The target is a BolA family transcriptional regulator from Gammaproteobacteria, possibly a single domain of it. The binding site spans a helical stretch and the neighbouring loop and strand, and mixes positive charges with nonpolar and aromatic side chains. All structures and binding effects here are computed predictions, not measurements.

Target sequence: MDPQQIEAILNDNLPLSFVKADGDGSHFQVIAVGDCFDGVSRIKKQKMIYGPLQEHISSGALHALTIKTFTEAQWQKDKKLMFPDLG

Starting minibinder, 92 residues: MTREEILDKAVDEAVKLLKKYKKEKKFEGEDYEEYLENAMYEMAKQGDADPPFDFLVELFEKMDKGELTAKQTLELFEIYDEAAERAIKKLQ

Predicted complex (target, then binder):
């Protein structure tokens, strides 16, 4: 499974304004941005990302996943600190 | 310990946490998952949680660090959800 597949699945299943996946084929890191995360608990945000990917987790195509979620406001504040090249 | 013994201990800790936070008026919403997560985390930081509660906090920290597999993380969600559901039923 590759990062672009993860991005496509998440974009198709969640109303995200931005998603980026990165990984080495075994471990993947995901940044997901959207106001769907506003007022949502940490555990529930994780479940929102894991849900659409559950078939791939069960099959073993996705072994490990680290997730960071942001509302749009949080993303505007934090992206310059974490990803200064994204403008 | 068996999975059921772990769940029984986690339920007891969740009940204590829900009662403490309700009494202190720190719970204002209907989202018991968020309430329970915050309560468990705060008690673990203060060092007054029982061993099964401490074990769950460590697993959530491993999840955050990417040290759990995706399958292990799904199992953690199932244990957390079941303990929360049983604790909520005990308080109703």
């Amino acid at each position: 499974m590759d990062p672009q597949q993860i991005e496509a699945i998440l974009n198709d299943n969640l109303p995200l304004s931005f998603v980026k996946a990165d990984g080495d084929g075994s471990h993947f890191q995901v940044i997901a941005v959207g106001d769907c995360f506003d007022g949502v608990s940490r555990i529930k945000k994780q479940k929102m990302i894991y849900g659409p990917l559950q078939e791939h987790i069960s099959s073993g195509a996705l072994h490990a996943l680290t997730i960071k979620t942001f509302t749009e406001a949080q993303w505007q504040k934090d992206k310059k600190l974490m990803f200064p090249d994204l403008g | 310990m068996t999975r059921e013994e772990i769940l029984d201990k986690a339920v007891d800790e969740a009940v204590k946490l829900l009662k403490k936070y309700k009494k202190e008026k720190k719970f204002e919403g209907e989202d018991y998952e968020e309430y329970l997560e915050n309560a468990m985390y705060e008690m673990a930081k203060q060092g007054d949680a029982d061993p099964p509660f401490d074990f769950l906090v460590e697993l959530f920290e491993k999840m955050d660090k990417g040290e759990l597999t995706a399958k292990q993380t799904l199992e953690l969600f199932e244990i957390y959800d079941e303990a929360a559901e049983r604790a909520i039923k005990k308080l109703q």

The site runs from target S41 to T66, and the binder faces it with helices 2, 3 and 4. Every edit is to the binder, and each design is compared with the baseline, the best design up to that point.

## Larger side chains on helix 4

What does A70L/T73Y do? Binder A70 rests against target I57 and shares a backbone hydrogen bond with target H63, while binder T73 lies against target Y50.

The design underperforms in silico by a wide margin. The complex can no longer be modelled with confidence, so there are no new contacts to trust. The added bulk may hold helix 4 away from the target, though either edit could be responsible.

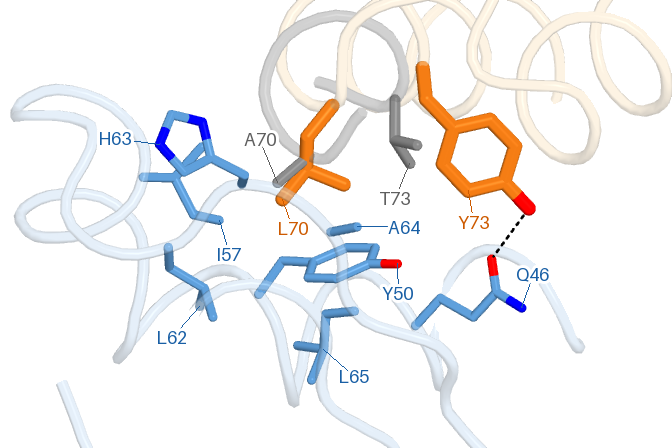
A70L/T73Y near target Y50, I57 and H63, with old side chains in gray, new ones in orange and target residues in blue. These views use one predicted model apiece and draw its polar contacts as dashes; the text counts only contacts that most of the models share.

## Histidine at 33, glycine at 70

How does E33H/A70G fare, given that binder E33 on helix 2 forms a salt bridge with target K47, and A70 touches target I57 and H63?

Predicted binding stays about level, and the baseline is kept. H33 has no lasting contact. G70 loses target I57 but retains the backbone bond to H63, which needs no side chain, and binder L74 picks up target Q54. Both the E33 bridge and the A70 methyl group seem dispensable, unless opposing effects cancel.

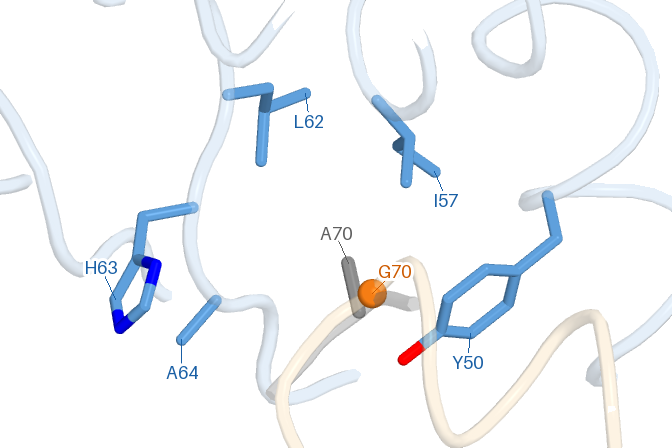
A70G beside target Y50, I57 and H63.

## Histidine at 37, methionine at 70

What follows from E37H/A70M? Binder E37, on helix 2, meets target R42 through a salt bridge and a backbone hydrogen bond, and leans on R42 and I43. A70 again offers its small side chain to target I57.

The pair is predicted to weaken binding severely, and no reliable arrangement of the complex emerges. Histidine lacks the negative charge that suits this spot, and methionine may crowd position 70, but the two effects cannot be separated.

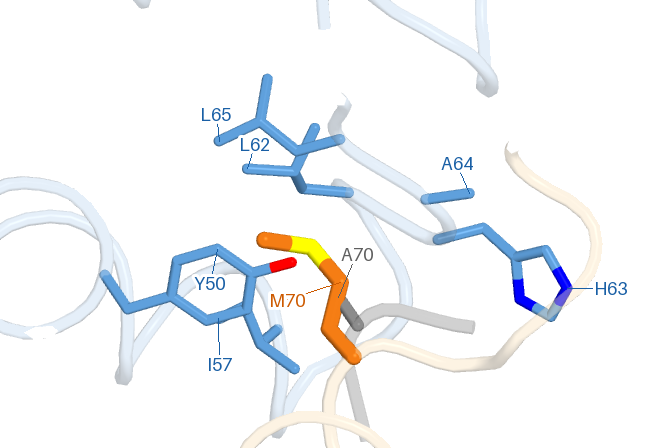
A70M among target Y50, I57, L62, H63 and L65.

## A charge reversal on helix 2

What happens with K45E, when binder K45 has no regular contact with the target?

This design outperforms the baseline in silico and replaces it. E45 makes no steady contact either, but binder E37 now touches target S41 and hydrogen-bonds to it. With R42, K44 and K47 on the target, a more negative binder plausibly approaches more favourably.

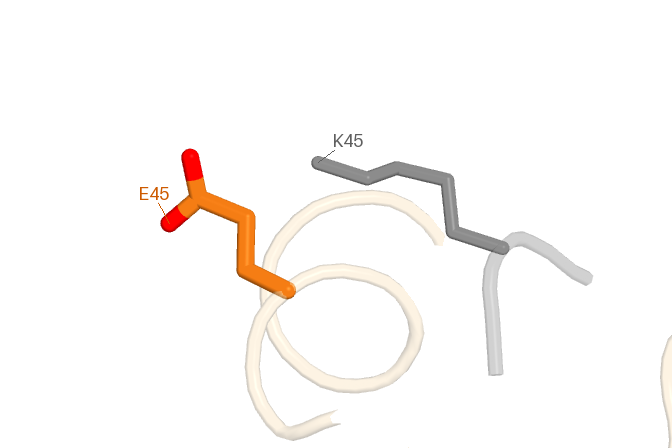
K45E, with the old binder overlaid on the new pose and no target residue near enough to draw.

## Threonine at 31

Binder D31 sits in the loop before helix 2 and only grazes target K44. What does D31T change?

It is predicted to weaken binding and is dropped. T31 makes no lasting contact, and binder E37 loses both its hold on target S41 and its hydrogen bond to the R42 backbone. Aspartate may help position the start of helix 2, an effect that would reach beyond its own faint contact.

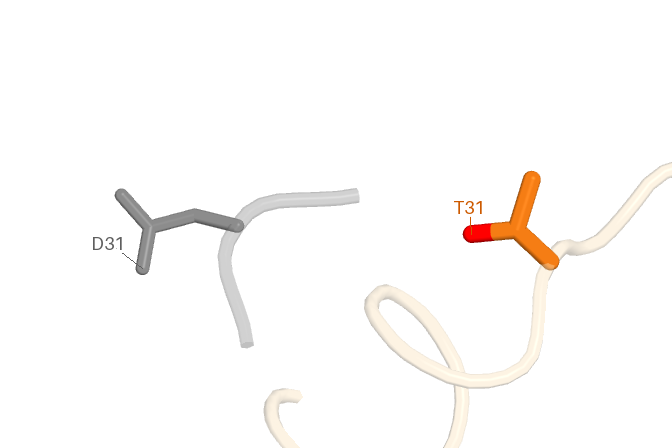
D31T, with the old binder overlaid on the new pose and no target residue within drawing range.

## Aspartate at 33, methionine at 70

What is the result of E33D/A70M? In the baseline, binder E33 pairs with target K47, and A70 sits against target I57 with its backbone bonded to H63.

The design underperforms badly in silico. The shorter D33 loses the bridge. M70 keeps the backbone bond and touches target Y50, I57 and L62 through L65, while binder K71 loses target S58. More contacts need not mean a better fit. Since the E33 bridge was lost earlier at little apparent cost, crowding by methionine is the likelier cause.

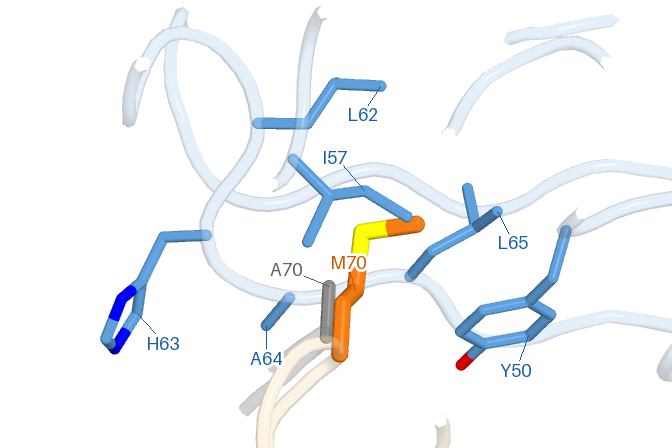
A70M with target Y50, I57 and L62 through L65.

## Tyrosines at 34 and 81

How does E34Y/D81Y compare? In the current baseline, binder E34 on helix 2 forms a salt bridge with target K44, and binder D81 on helix 4 forms one with target K47.

The prediction is for weaker binding. Y34 rests on target S41, and Y81 lies against target I43 and K47 and hydrogen-bonds to the K44 backbone. Binder L74 gains target Q54, but E37 sits less closely against S41. The new aromatic contacts apparently do not repay the loss of two charge pairs.

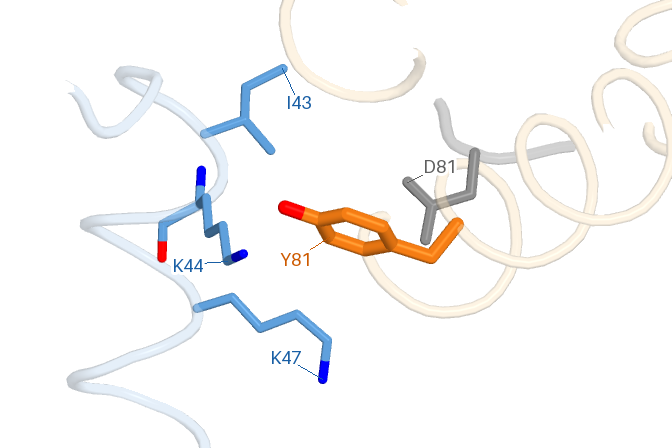
D81Y next to target I43, K44 and K47.

## Proline at 33, glutamine at 37

What comes of E33P/E37Q? Binder E33 bridges to target K47. E37 now nestles against target S41, R42 and I43, hydrogen-bonding to S41 and to the backbone of the other two.

This design underperforms in silico. P33 has no steady partner, and Q37 merely brushes target K47. Binder Y41 gains target I43 as binder Y80 loses it. A neutral amide is probably a poorer partner than a carboxylate for those backbone groups, and proline may also disturb helix 2.

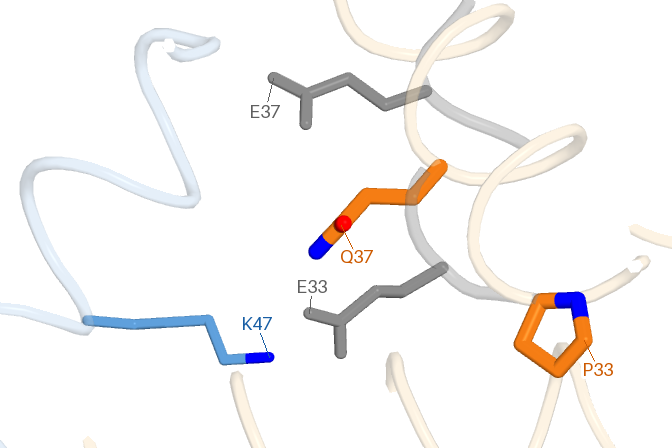
E33P/E37Q near target K47, with the old binder overlaid on the new pose.

## Alanine at 68

Binder L68, in the loop leading into helix 4, makes only glancing contact with target A64. How does L68A fare?

Shortening it is predicted to weaken binding. A68 has no regular target contact. Binder L74 gains target Q54, but E37 loosens against S41 and loses its bonds to the R42 and I43 backbone. Leucine may brace the binder's own fold, though the contacts do not show how the effect reaches E37.

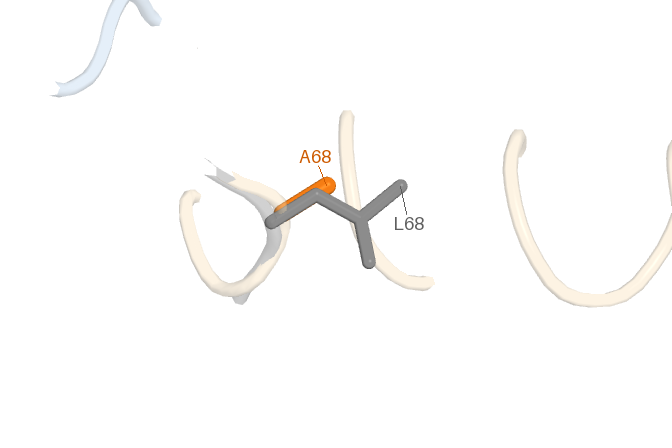
L68A, with no target residue close enough to show.

## Glutamate at 31, serine at 68

What does D31E/L68S bring? These two binder loop residues only skim target K44 and A64, respectively.

The baseline outperforms this design in silico. E31 has no lasting contact, and S68 still skims target A64. Binder F60 gains target R42, but E37 loses S41 and its bond to the R42 backbone. Negative charge at 31 is retained, so the aspartate's shorter reach may matter, or the loss of leucine may explain the decline by itself.

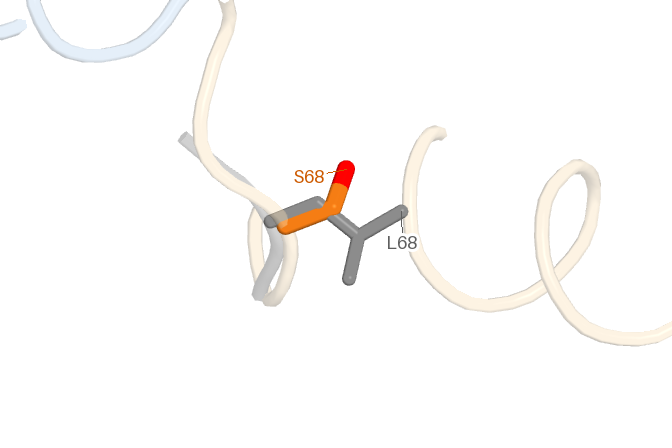
L68S, with no target residue near enough to appear.

## Histidine at 31, isoleucine at 37

What about D31H/E37I? Binder D31 lies at the fringe of target K44, and E37 holds the target's S41–I43 segment.

Together the edits are predicted to weaken binding. Neither new residue keeps a steady contact, and binder Y80 loses target I43. An isoleucine side chain cannot accept hydrogen bonds, which is a likely cost, but position 31 has also proved sensitive alone.

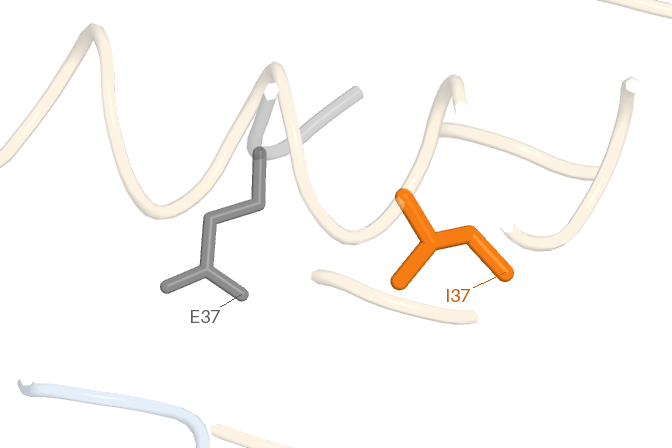
E37I, with the old binder overlaid on the new pose and no target residue in range.

## Alanine at 37, serine at 63

How does E37A/M63S turn out? Binder E37 hydrogen-bonds to target S41–I43, and binder M63 on helix 3 rests against target Q46.

In silico, the design underperforms. A37 has no lasting contact. S63 hydrogen-bonds to target Y50, and binder D64 to target Q46. These new bonds seem insufficient to replace the glutamate's network and the methionine's packing.

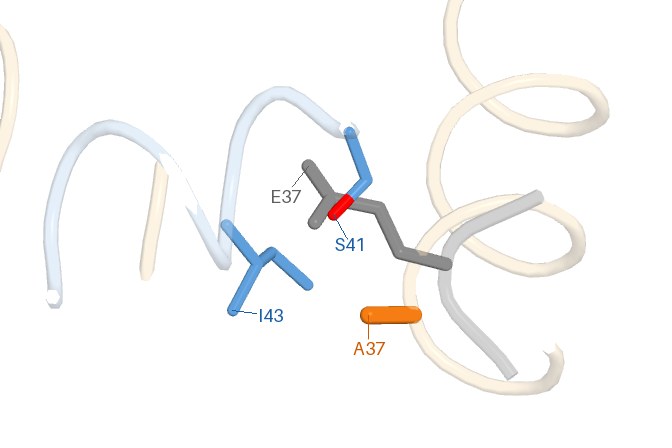
E37A beside target S41 and I43, with the old binder overlaid on the new pose.

## Exchanging acid lengths

What is the effect of E34D/D64E? Binder E34 pairs with target K44. Binder D64, on helix 3, bridged to target R42 in the starting design but only grazes target T66 in the baseline.

The pair is predicted to strengthen binding and becomes the baseline. D34 keeps the K44 salt bridge, and E64 forms one with R42. Glutamate's extra methylene probably makes the arginine easier to reach, although D34 may contribute too.

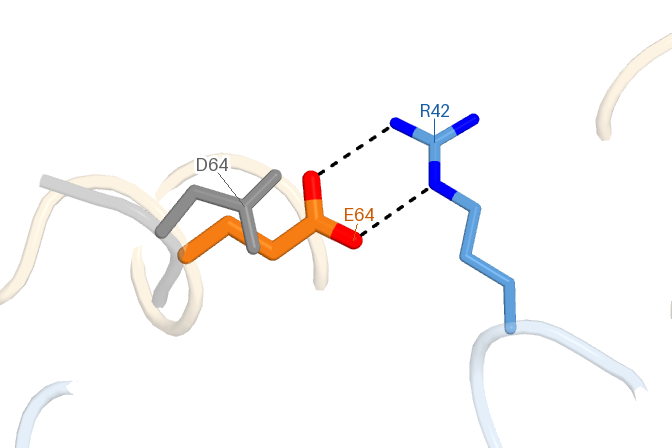
D64E alongside target R42.

## Tyrosines at 71 and 74

On helix 4, binder K71 lies against target I57 and S58, and L74 against target Y50, Q54 and I57. What does K71Y/L74Y do here?

It is predicted to weaken binding sharply. Y71 retains only a faint touch on I57. Y74 keeps the leucine's partners and adds a hydrogen bond to the Y50 backbone. Two rigid rings may fit this surface less well than the slimmer aliphatic chains, but neither is tested alone.

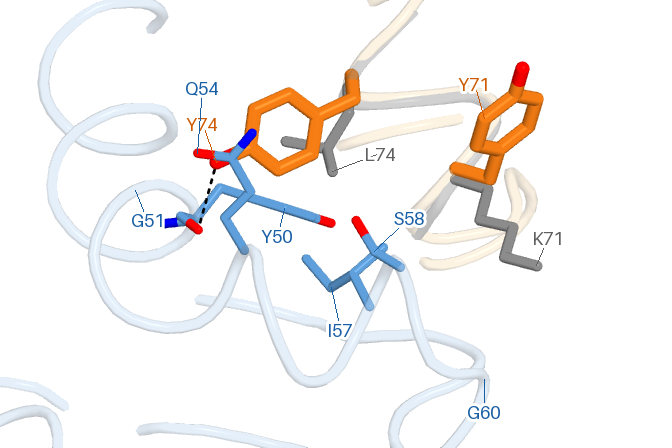
K71Y/L74Y facing target Y50, Q54, I57 and S58.

## Histidine at 25, valine at 73

How does K25H/T73V compare? Binder K25 is a loop residue with no regular target contact, and T73 touches target Y50.

This design outperforms the baseline in silico, so both edits are carried forward. H25 has no steady contact, and V73 still meets Y50. Valine trades a hydroxyl for a methyl at nearly the same size, which should suit an aromatic ring. Removing the lysine's positive charge may help as well.

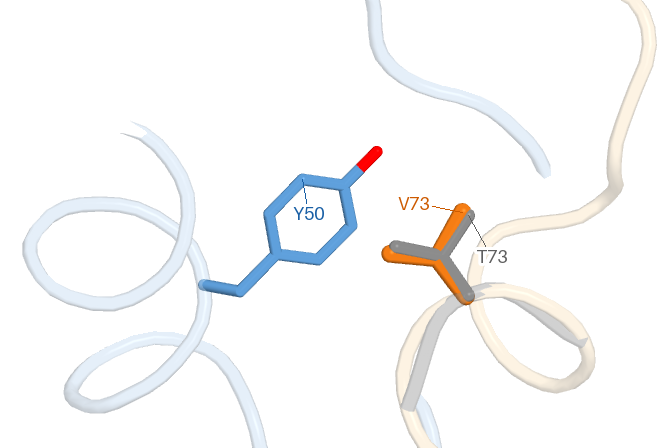
T73V against target Y50.

## Isoleucine at 17, leucine at 32

What happens with L17I/Y32L, when neither binder L17 on helix 1 nor Y32 on helix 2 has a steady target contact?

The edits are predicted to strengthen binding and are kept. Neither new residue engages the target, but binder D34 gains a hydrogen bond to target S41. A small shift in the binder's internal packing is possible, though the contacts leave the cause unclear.

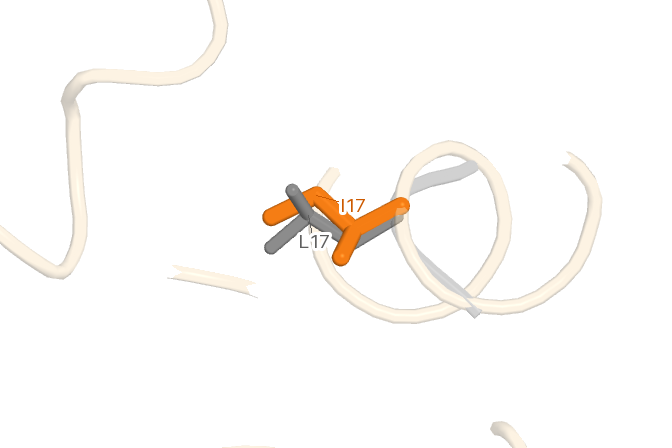
L17I, with no target residue close enough to draw.

## What the target wants

The best design carries L17I/K25H/Y32L/E34D/K45E/D64E/T73V. It far outperforms the starting design in silico, and its interface is modelled with confidence.

Final sequence: MTREEILDKAVDEAVKILKKYKKEHKFEGEDLEDYLENAMYEMAEQGDADPPFDFLVELFEKMEKGELTAKQVLELFEIYDEAAERAIKKLQ

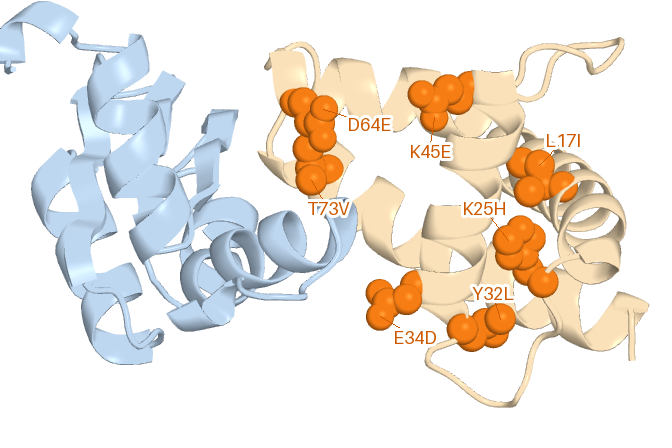
The final complex, with the target in pale blue, the binder in pale orange and side chains that differ from the start as orange spheres.

The predictions favor acids around the target's positive patch. Binder D31 and D34 pair with target K44, E64 with R42, and D81 and the seemingly less essential E33 with K47. Binder E37 hydrogen-bonds to target S41–I43, and every design replacing it underperforms, though always with a second edit. Glutamate is also favored over lysine at binder position 45, outside direct contact.

Elsewhere the predictions favor snug nonpolar packing. Binder F60, F77 and Y80 meet target I43, M63 meets Q46, V73 and L74 meet Y50, and the chain of K71 lies along I57 and S58. These aromatic residues are never edited, so their importance is inferred from contacts alone. Binder position 70 appears to need a small residue, with its backbone bonded to target H63.

The changes to avoid, on these predictions, are added bulk at binder positions 70, 71, 73 and 74, tyrosines in place of the acids at 34 and 81, and replacement of D31 or L68, which seem to support the interface from its edges.